# Shaping a nanobody against an ESAT-6-like protein

The target is a bacterial ESAT-6-like protein, possibly one domain of a larger chain. The binding site lies across its helices, where hydrophobic side chains sit among charged and polar ones.

Target sequence: MNMDDVHREMLQFRAALLDFNTHLGEALNNLETQHAEIAPHWKDEARQHYDEQWTQLHEIARRYVNQESVTHVEFLNSKLDALDRYLHGG

The binder is a nanobody of 118 residues, with three loops (CDR1, CDR2 and CDR3) carried on a framework.

Starting sequence: EVQLVESGGRLVRTGGSLRLSCAASGSTSSIINTGWFRQAPGKEREVVALIERRSGIEWHADFVKGRFTISRDNAKNTVYLQMNSLKPEDTAVYYCAALLEHDPRFYWGQGTQVTVSS

This is the structural model for those sequences.
Amino acid sequence: MNMDDVHREMLQFRAALLDFNTHLGEALNNLETQHAEIAPHWKDEARQHYDEQWTQLHEIARRYVNQESVTHVEFLNSKLDALDRYLHGG
Amino acid sequence: EVQLVESGGRLVRTGGSLRLSCAASGSTSSIINTGWFRQAPGKEREVVALIERRSGIEWHADFVKGRFTISRDNAKNTVYLQMNSLKPEDTAVYYCAALLEHDPRFYWGQGTQVTVSS
């Protein structure tokens, strides 16, 4: 695999990551809505266990969507910029 | 803040050709990559082609390789999609998307409808 091929694969990977991050955010928003809809109708001990699991999942996913994903894309942008300058004499 | 406006979508026959345009305005100097996506009814949006603004390096999805070509005119802040050998399965709304240097998300145009008939 030559550096031009690496460059093309990184473009596709960045687009795939952006697409994944967008879909994850949309899915998380949908889950938040569904979680809110069941709350008034489900009030037993199984609900407490569900809420504990929900809180853990939600916290991790929302942190990724709002914070970590931004850092990952910025890292890729930086590396793609460096690769472009290497390949095109920057 | 960029605004993207697609144009050129229309009804064409199988085997025909069509050229889509995506004109960018606003903070266009911040654009680092532009691409075309498409969404057919009942399907998820999928990436068709990408072009890096500075280098001009292109990527095309396998399902359009050899038939579609992305290109750019940086002086006009416009990106094109030349679509040849069109098939009914290419029928979709085609969206232009741009990635800005300091905002790690795609900005989207309104979409342009491409319909390929038998």

All structures and binding outcomes here are computed predictions, not laboratory measurements. Residues are numbered sequentially along each chain, not by an antibody scheme. Mutations are always in the binder, and each variant is built on and compared with the current lead, the best design so far.

## In and around CDR2

The first variant changes arginine 54 to aspartate in CDR2. The arginine forms a salt bridge with target Asp81, but also lies near the positive charge of target Arg85.

The mutation makes for a worse predicted binder, and no reliable pose emerges to show its contacts. Setting one negative charge against another at target Asp81 probably costs more than relieving the repulsion gains.

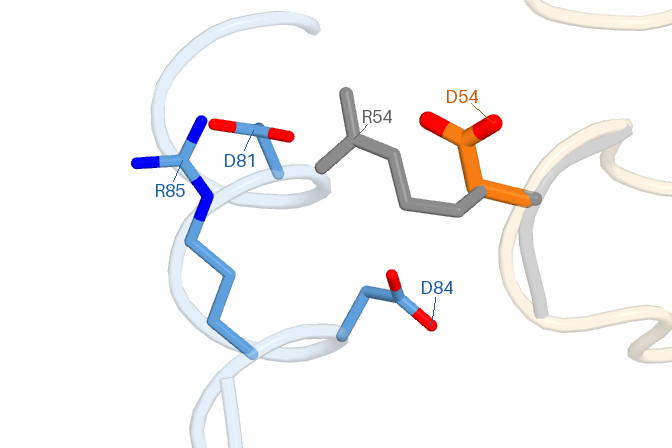
Arginine 54 (gray) to aspartate (orange), with target Asp81, Asp84 and Arg85 (blue). Here and below, any dashes link polar atoms that lie close in one sampled model; the discussion ignores those that don't recur across predictions.

Next door, serine 55 to asparagine replaces a residue that hydrogen-bonds to target Asp84. The variant is predicted to lose to the current lead on binding. Its placement is uncertain, but the longer amide may not reproduce the geometry of the serine's bond.

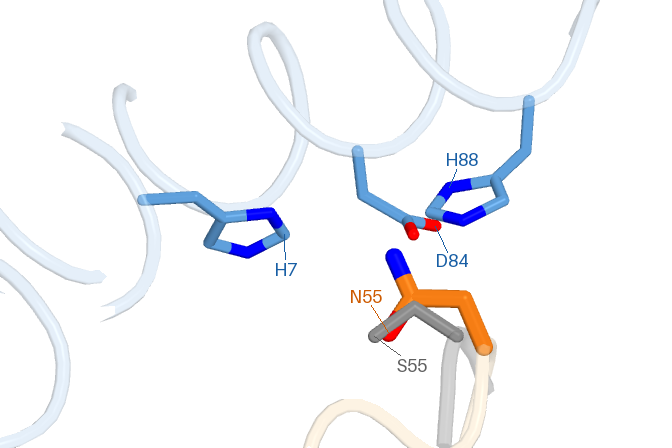
Serine 55 to asparagine, with target His7, Asp84 and His88.

Glutamate 58 to threonine in CDR2 comes with phenylalanine 106 to leucine in CDR3. The glutamate only grazes target Arg8, while the ring rests on target Ala15 and Leu18.

The binder's modelled hold loosens, and its new contacts are unclear. Losing the ring's broad surface is a plausible cause, although the two mutations cannot be separated.

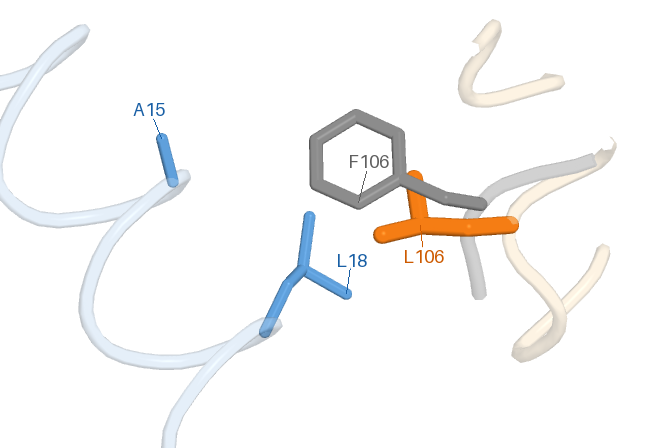
Phenylalanine 106 to leucine, with target Ala15 and Leu18.

Glutamate 52 to aspartate and isoleucine 57 to valine each trim a carbon from CDR2. The glutamate lies against target Leu11 and forms a salt bridge with Arg14, and the isoleucine meets target His7, Leu11 and His88.

The predicted grip is looser than before, with no dependable pose. Both mutations preserve chemical character, which suggests that reach matters at one or both positions.

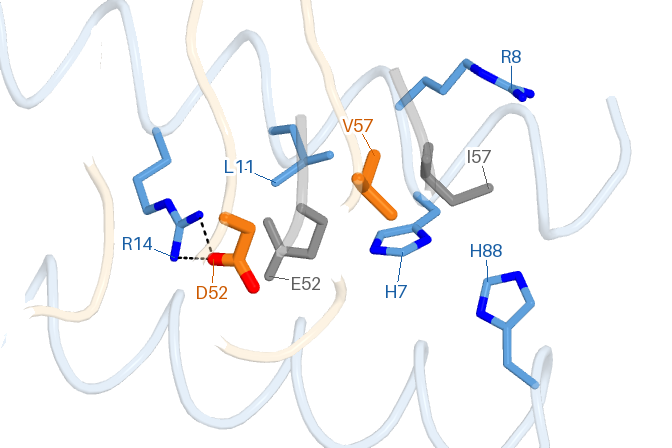
Glutamate 52 to aspartate and isoleucine 57 to valine, with target His7, Leu11, Arg14 and His88.

Isoleucine 32 to valine in CDR1 is paired with tryptophan 59 to arginine in CDR2. The original residues contact target Asn77 and Gln12, respectively.

This variant is expected to engage less strongly than the lead. It cannot be placed with confidence, but either mutation could remove useful packing surface.

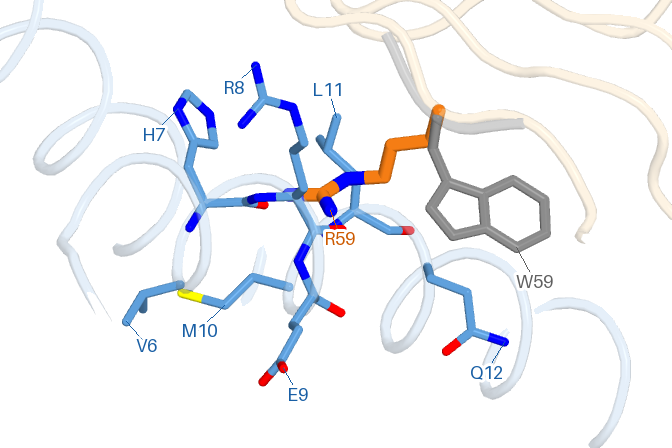
Tryptophan 59 to arginine, with target Arg8, Leu11 and Gln12.

Leucine 50 to histidine alters a CDR2 residue nestled against target Leu11, Gln12 and Ala15. The computed result is a worse binder with an unsettled pose. A flat, polar ring may fit this largely nonpolar patch poorly.

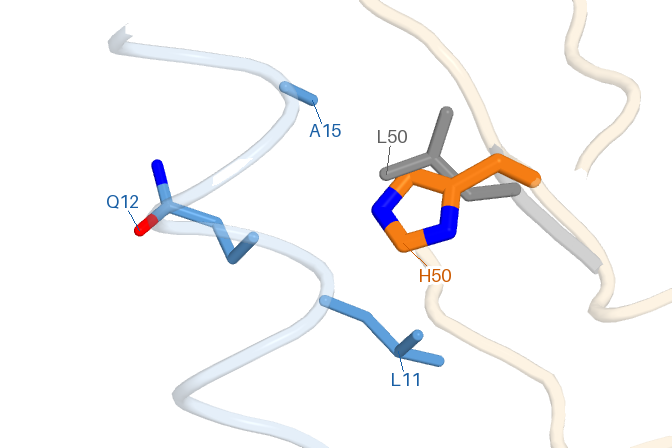
Leucine 50 to histidine, with target Leu11, Gln12 and Ala15.

Serine 55 to threonine keeps a hydroxyl at the position that bonds to target Asp84 and adds a methyl group. In the prediction, it likely loses to the lead. No trustworthy structure shows why, though branching so near the backbone could crowd the loop.

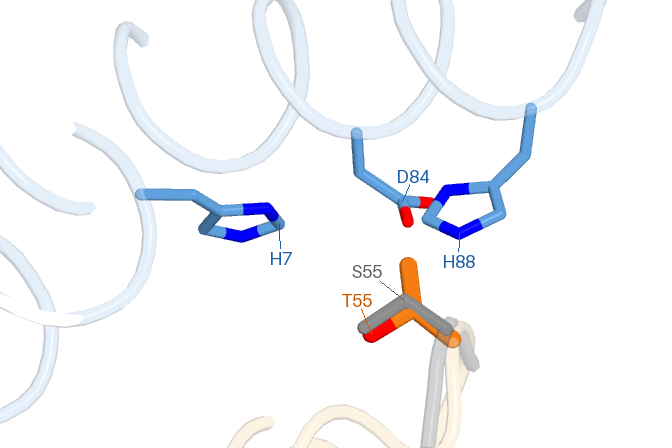
Serine 55 to threonine, with target His7, Asp84 and His88.

Isoleucine 57 to tyrosine and tryptophan 59 to aspartate change the stretch of CDR2 that covers target His7, Leu11, Gln12 and His88.

The predicted hold loosens, leaving the pose in doubt and the starting design still in the lead. Tyrosine may be too bulky, or the small, charged aspartate may be a poor substitute for an aromatic surface.

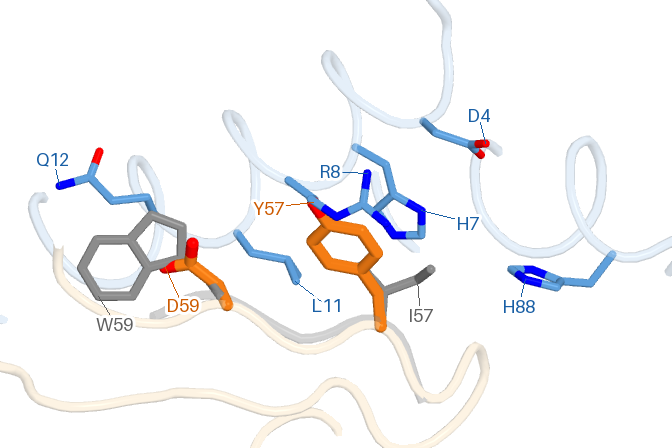
Isoleucine 57 to tyrosine and tryptophan 59 to aspartate, with target His7, Leu11, Gln12 and His88.

## In and around CDR3

Aspartate 103 to valine replaces a CDR3 residue that has no consistent contact with the target. The modelled grip is tighter than before, and this variant becomes the current lead.

The valine itself only brushes target Leu18 and Val73, but its neighbors change partners. The backbone of binder His102 gains a hydrogen bond to target Glu74, and that of binder Pro104 gains one to target Asn21. The proline also trades packing on target Val73 for Ser69, while binder Ile32 leaves target Asn77. Removing a charge from beside nonpolar residues may let the loop settle more favorably.

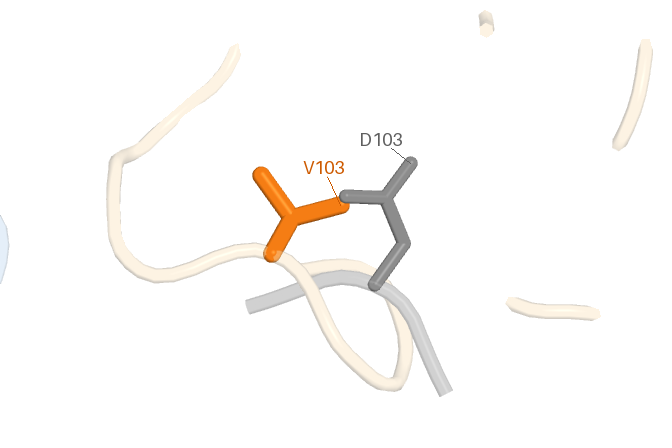
Aspartate 103 to valine, with no target residue near enough to draw.

Leucine 99 to tryptophan is combined with valine 103 to alanine, both in CDR3. The leucine sits against target Arg14 and Leu18, while the valine skims target Leu18 and Val73.

The pair makes for a far worse predicted binder, with no credible pose. The large indole may not fit, although shrinking the valine could also contribute.

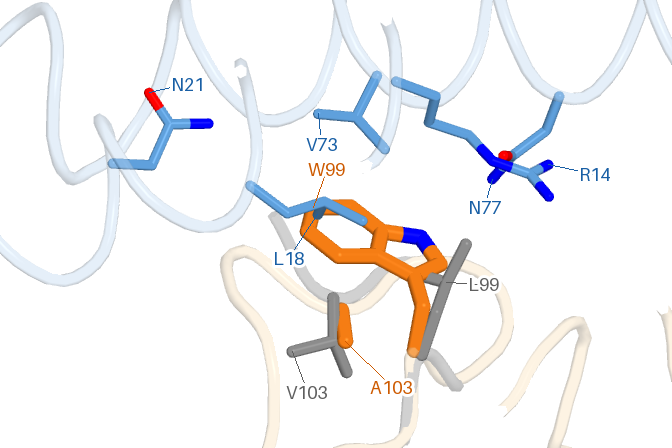
Leucine 99 to tryptophan and valine 103 to alanine, with target Arg14, Leu18, Val73 and Asn77.

Glutamate 58 to leucine and valine 103 to methionine both alter marginal contacts, the former with target Arg8 and the latter with target Leu18 and Val73. The variant likely wins on predicted binding, and both mutations are carried forward.

The leucine finds no steady partner, and the methionine only grazes target Leu18, Val73 and Glu74. Elsewhere, binder Trp59 now hydrogen-bonds to the backbone of target Arg8, the backbone of binder His60 bonds to that same arginine, and binder Ile32 returns to target Asn77. The benefit seems indirect and cannot be assigned to either mutation alone.

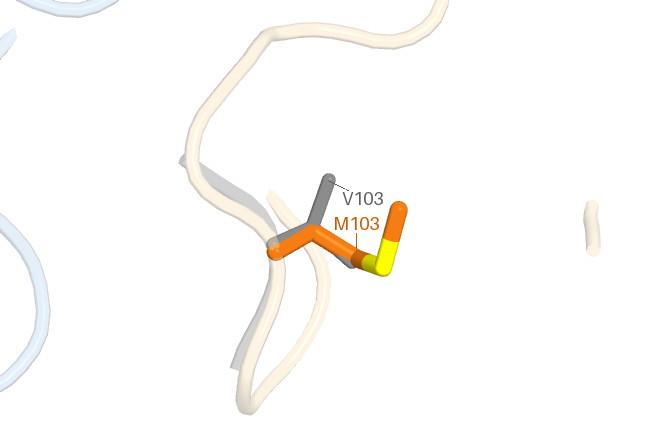
Valine 103 to methionine, with no target residue near enough to draw.

## Contacts across the three loops

Serine 55 to glycine removes a CDR2 side chain that, in this lead, makes only light contact with target Asp84. The computed hold loosens sharply, and the pose becomes unreliable.

So faint a contact hardly explains the loss. Since asparagine and threonine also fare worse, serine may help maintain the loop's shape.

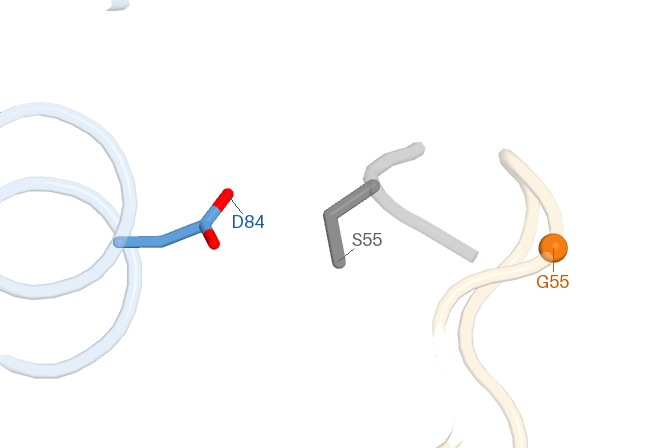
Serine 55 to glycine, with target Asp84.

Leucine 99 to tryptophan now accompanies arginine 105 to threonine in CDR3. The leucine contacts target Arg14 and Leu18, and the arginine lies along target Asn21 and Thr22.

The predicted grip is far looser, with no clear placement. Both variants with this tryptophan suffer badly, which points toward crowding, but neither tests it alone.

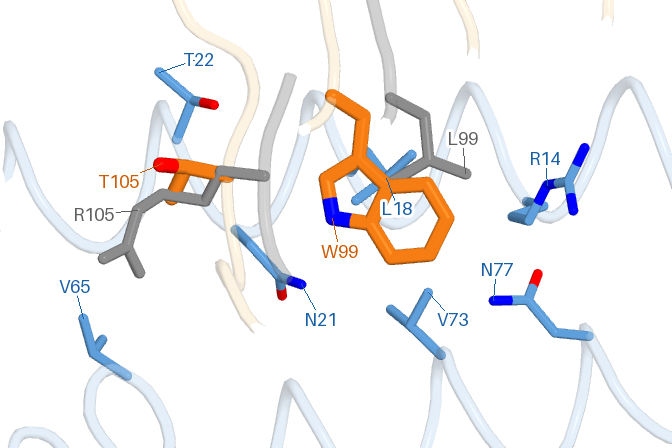
Leucine 99 to tryptophan and arginine 105 to threonine, with target Arg14, Leu18, Asn21 and Thr22.

In CDR1, isoleucine 32 to asparagine puts an amide where a hydrocarbon rests on target Asn77. The variant is expected to engage far less strongly than the lead, and its contacts are unresolved.

An earlier lead improved while losing this contact, so the isoleucine may matter more for supporting the binder's own loops.

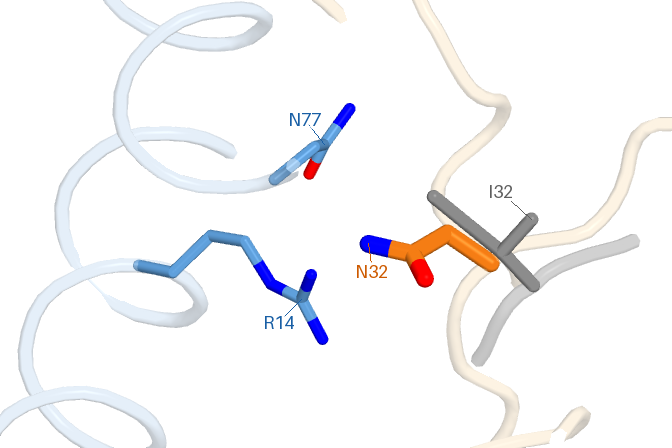
Isoleucine 32 to asparagine, with target Arg14 and Asn77.

Leucine 99 to glutamine is joined by methionine 103 to valine. The leucine packs against target Arg14 and Leu18, while the methionine skirts target Leu18, Val73 and Glu74. Together the mutations make for a better predicted binder, which becomes the lead.

The glutamine retains the leucine's packing and adds hydrogen bonds to target Arg14 and Asn77, and the valine keeps the methionine's light contacts. Binder His102 gains a further hydrogen bond to target Glu74, and the backbone of binder Phe106 bonds to target Thr22. Meanwhile, binder Ile32 parts from target Asn77, and binder Arg54 loses its salt bridge to target Asp81.

Glutamine plausibly suits this mixed surface because its slim stem can pack while its tip bonds, though its effect is not isolated from the valine's.

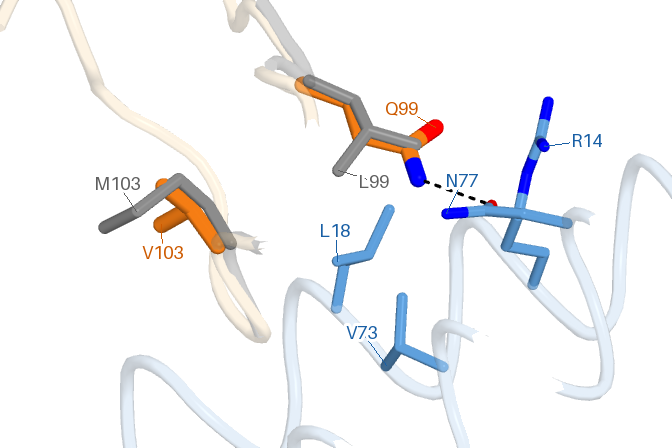
Leucine 99 to glutamine and methionine 103 to valine, with target Arg14, Leu18, Val73 and Asn77.

## The target's helical face from His7 to Thr22

Glutamate 52 to arginine comes with isoleucine 57 to valine in CDR2. The glutamate touches target Leu11 and pairs with Arg14, and the isoleucine now rests on target His7 and His88.

The variant is predicted to lose heavily to the lead, without a convincing pose. Turning a salt bridge into repulsion is a likely cause, but the shorter valine may share the blame.

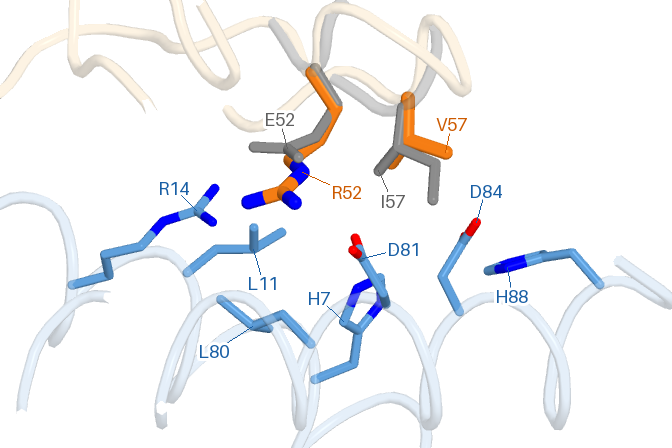
Glutamate 52 to arginine and isoleucine 57 to valine, with target His7, Leu11, Arg14 and His88.

Valine 103 to serine and phenylalanine 106 to glutamine make CDR3 more polar. The valine brushes target Leu18, Val73 and Glu74. The phenylalanine covers target Ala15 and Leu18 and bonds through its backbone to Thr22.

The modelled hold loosens greatly, and the binder's position is uncertain. The pair probably leaves the hydrophobic surface around target Leu18 poorly covered.

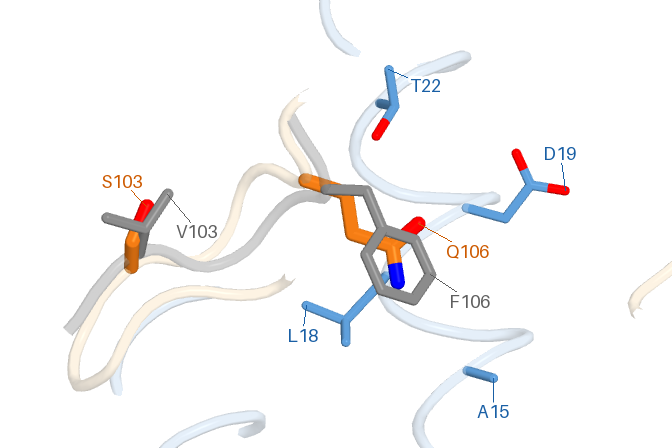
Valine 103 to serine and phenylalanine 106 to glutamine, with target Ala15, Leu18, Asp19 and Thr22.

Leucine 50 to isoleucine in CDR2 is paired with arginine 105 to leucine in CDR3. The original leucine contacts target Ala15, and the arginine contacts target Asn21 and Thr22. The variant is predicted to engage less strongly than the lead.

Binder Ile50 meets target Leu11 instead of Ala15, which binder Phe37 now touches from the framework. Binder Leu105 keeps the arginine's partners. These modest shifts do not clearly explain the loss.

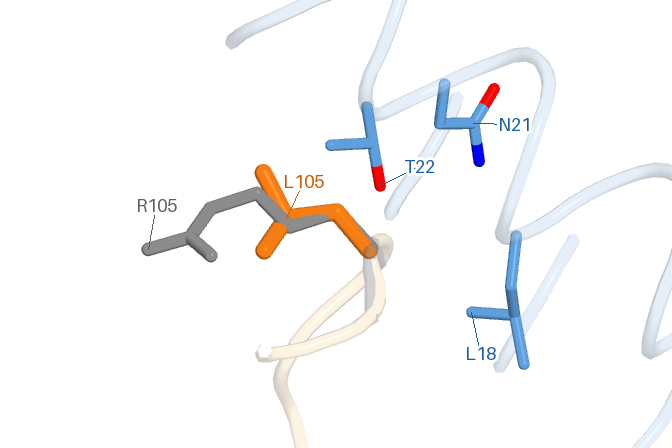
Arginine 105 to leucine, with target Leu18, Asn21 and Thr22.

Leucine 50 to asparagine and phenylalanine 106 to asparagine change residues that both sit on target Ala15, with the phenylalanine also reaching target Leu18 and Thr22. The computed grip is far looser than before.

The binder adopts a different pose. Its Asn50 lies on target Val70, while its Asn106 packs against target Glu74 and Asn77 and hydrogen-bonds to Asn77, Ser78 and the backbone of Glu74. These polar contacts apparently cannot make up for the lost hydrophobic ones.

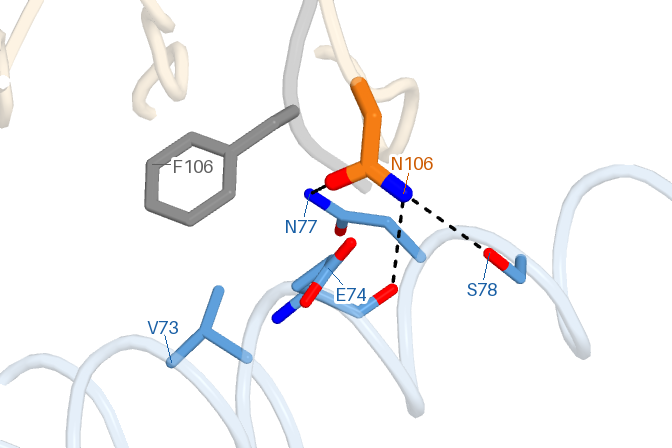
Phenylalanine 106 to asparagine, with target Val73, Glu74, Asn77 and Ser78.

## The whole interface

The best design carries glutamate 58 to leucine, leucine 99 to glutamine and aspartate 103 to valine. It is predicted to bind far better than the start, with moderate confidence in its modelled interface.

Final sequence: EVQLVESGGRLVRTGGSLRLSCAASGSTSSIINTGWFRQAPGKEREVVALIERRSGILWHADFVKGRFTISRDNAKNTVYLQMNSLKPEDTAVYYCAAQLEHVPRFYWGQGTQVTVSS

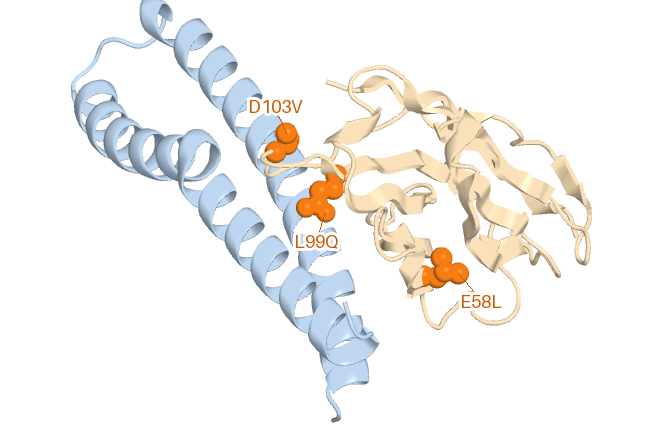
The final complex, with the target pale blue, the binder pale orange and side chains that differ from the start as orange spheres.

The predictions favor hydrophobic cover for target Ala15 and Leu18, supplied by binder Leu50 and Phe106. Binder Ile57 extends the packing to target His7 and His88, and binder Trp59 to target Arg8, Leu11 and Gln12. Target Arg14 is best matched by a long acidic side chain at binder position 52 and a slender, hydrogen-bonding one at 99.

Binder residues 102 to 106 hydrogen-bond to target Asn21, Thr22 and Glu74, largely through their backbone, and the favored designs are nonpolar at 103. The framework also contributes: binder Arg45 and Asp62 form salt bridges with target Asp19 and Arg8, respectively, and binder Phe37 and Trp108 pack against that aspartate.

The predictions also favor keeping binder Ser55 and Ile32, despite their limited contact with the target. They argue against reversing the charge at 52 or 54 and, less certainly because the evidence is mostly from paired mutations, against great bulk at 99, resizing 57, or polar replacements at 50, 59 and 106.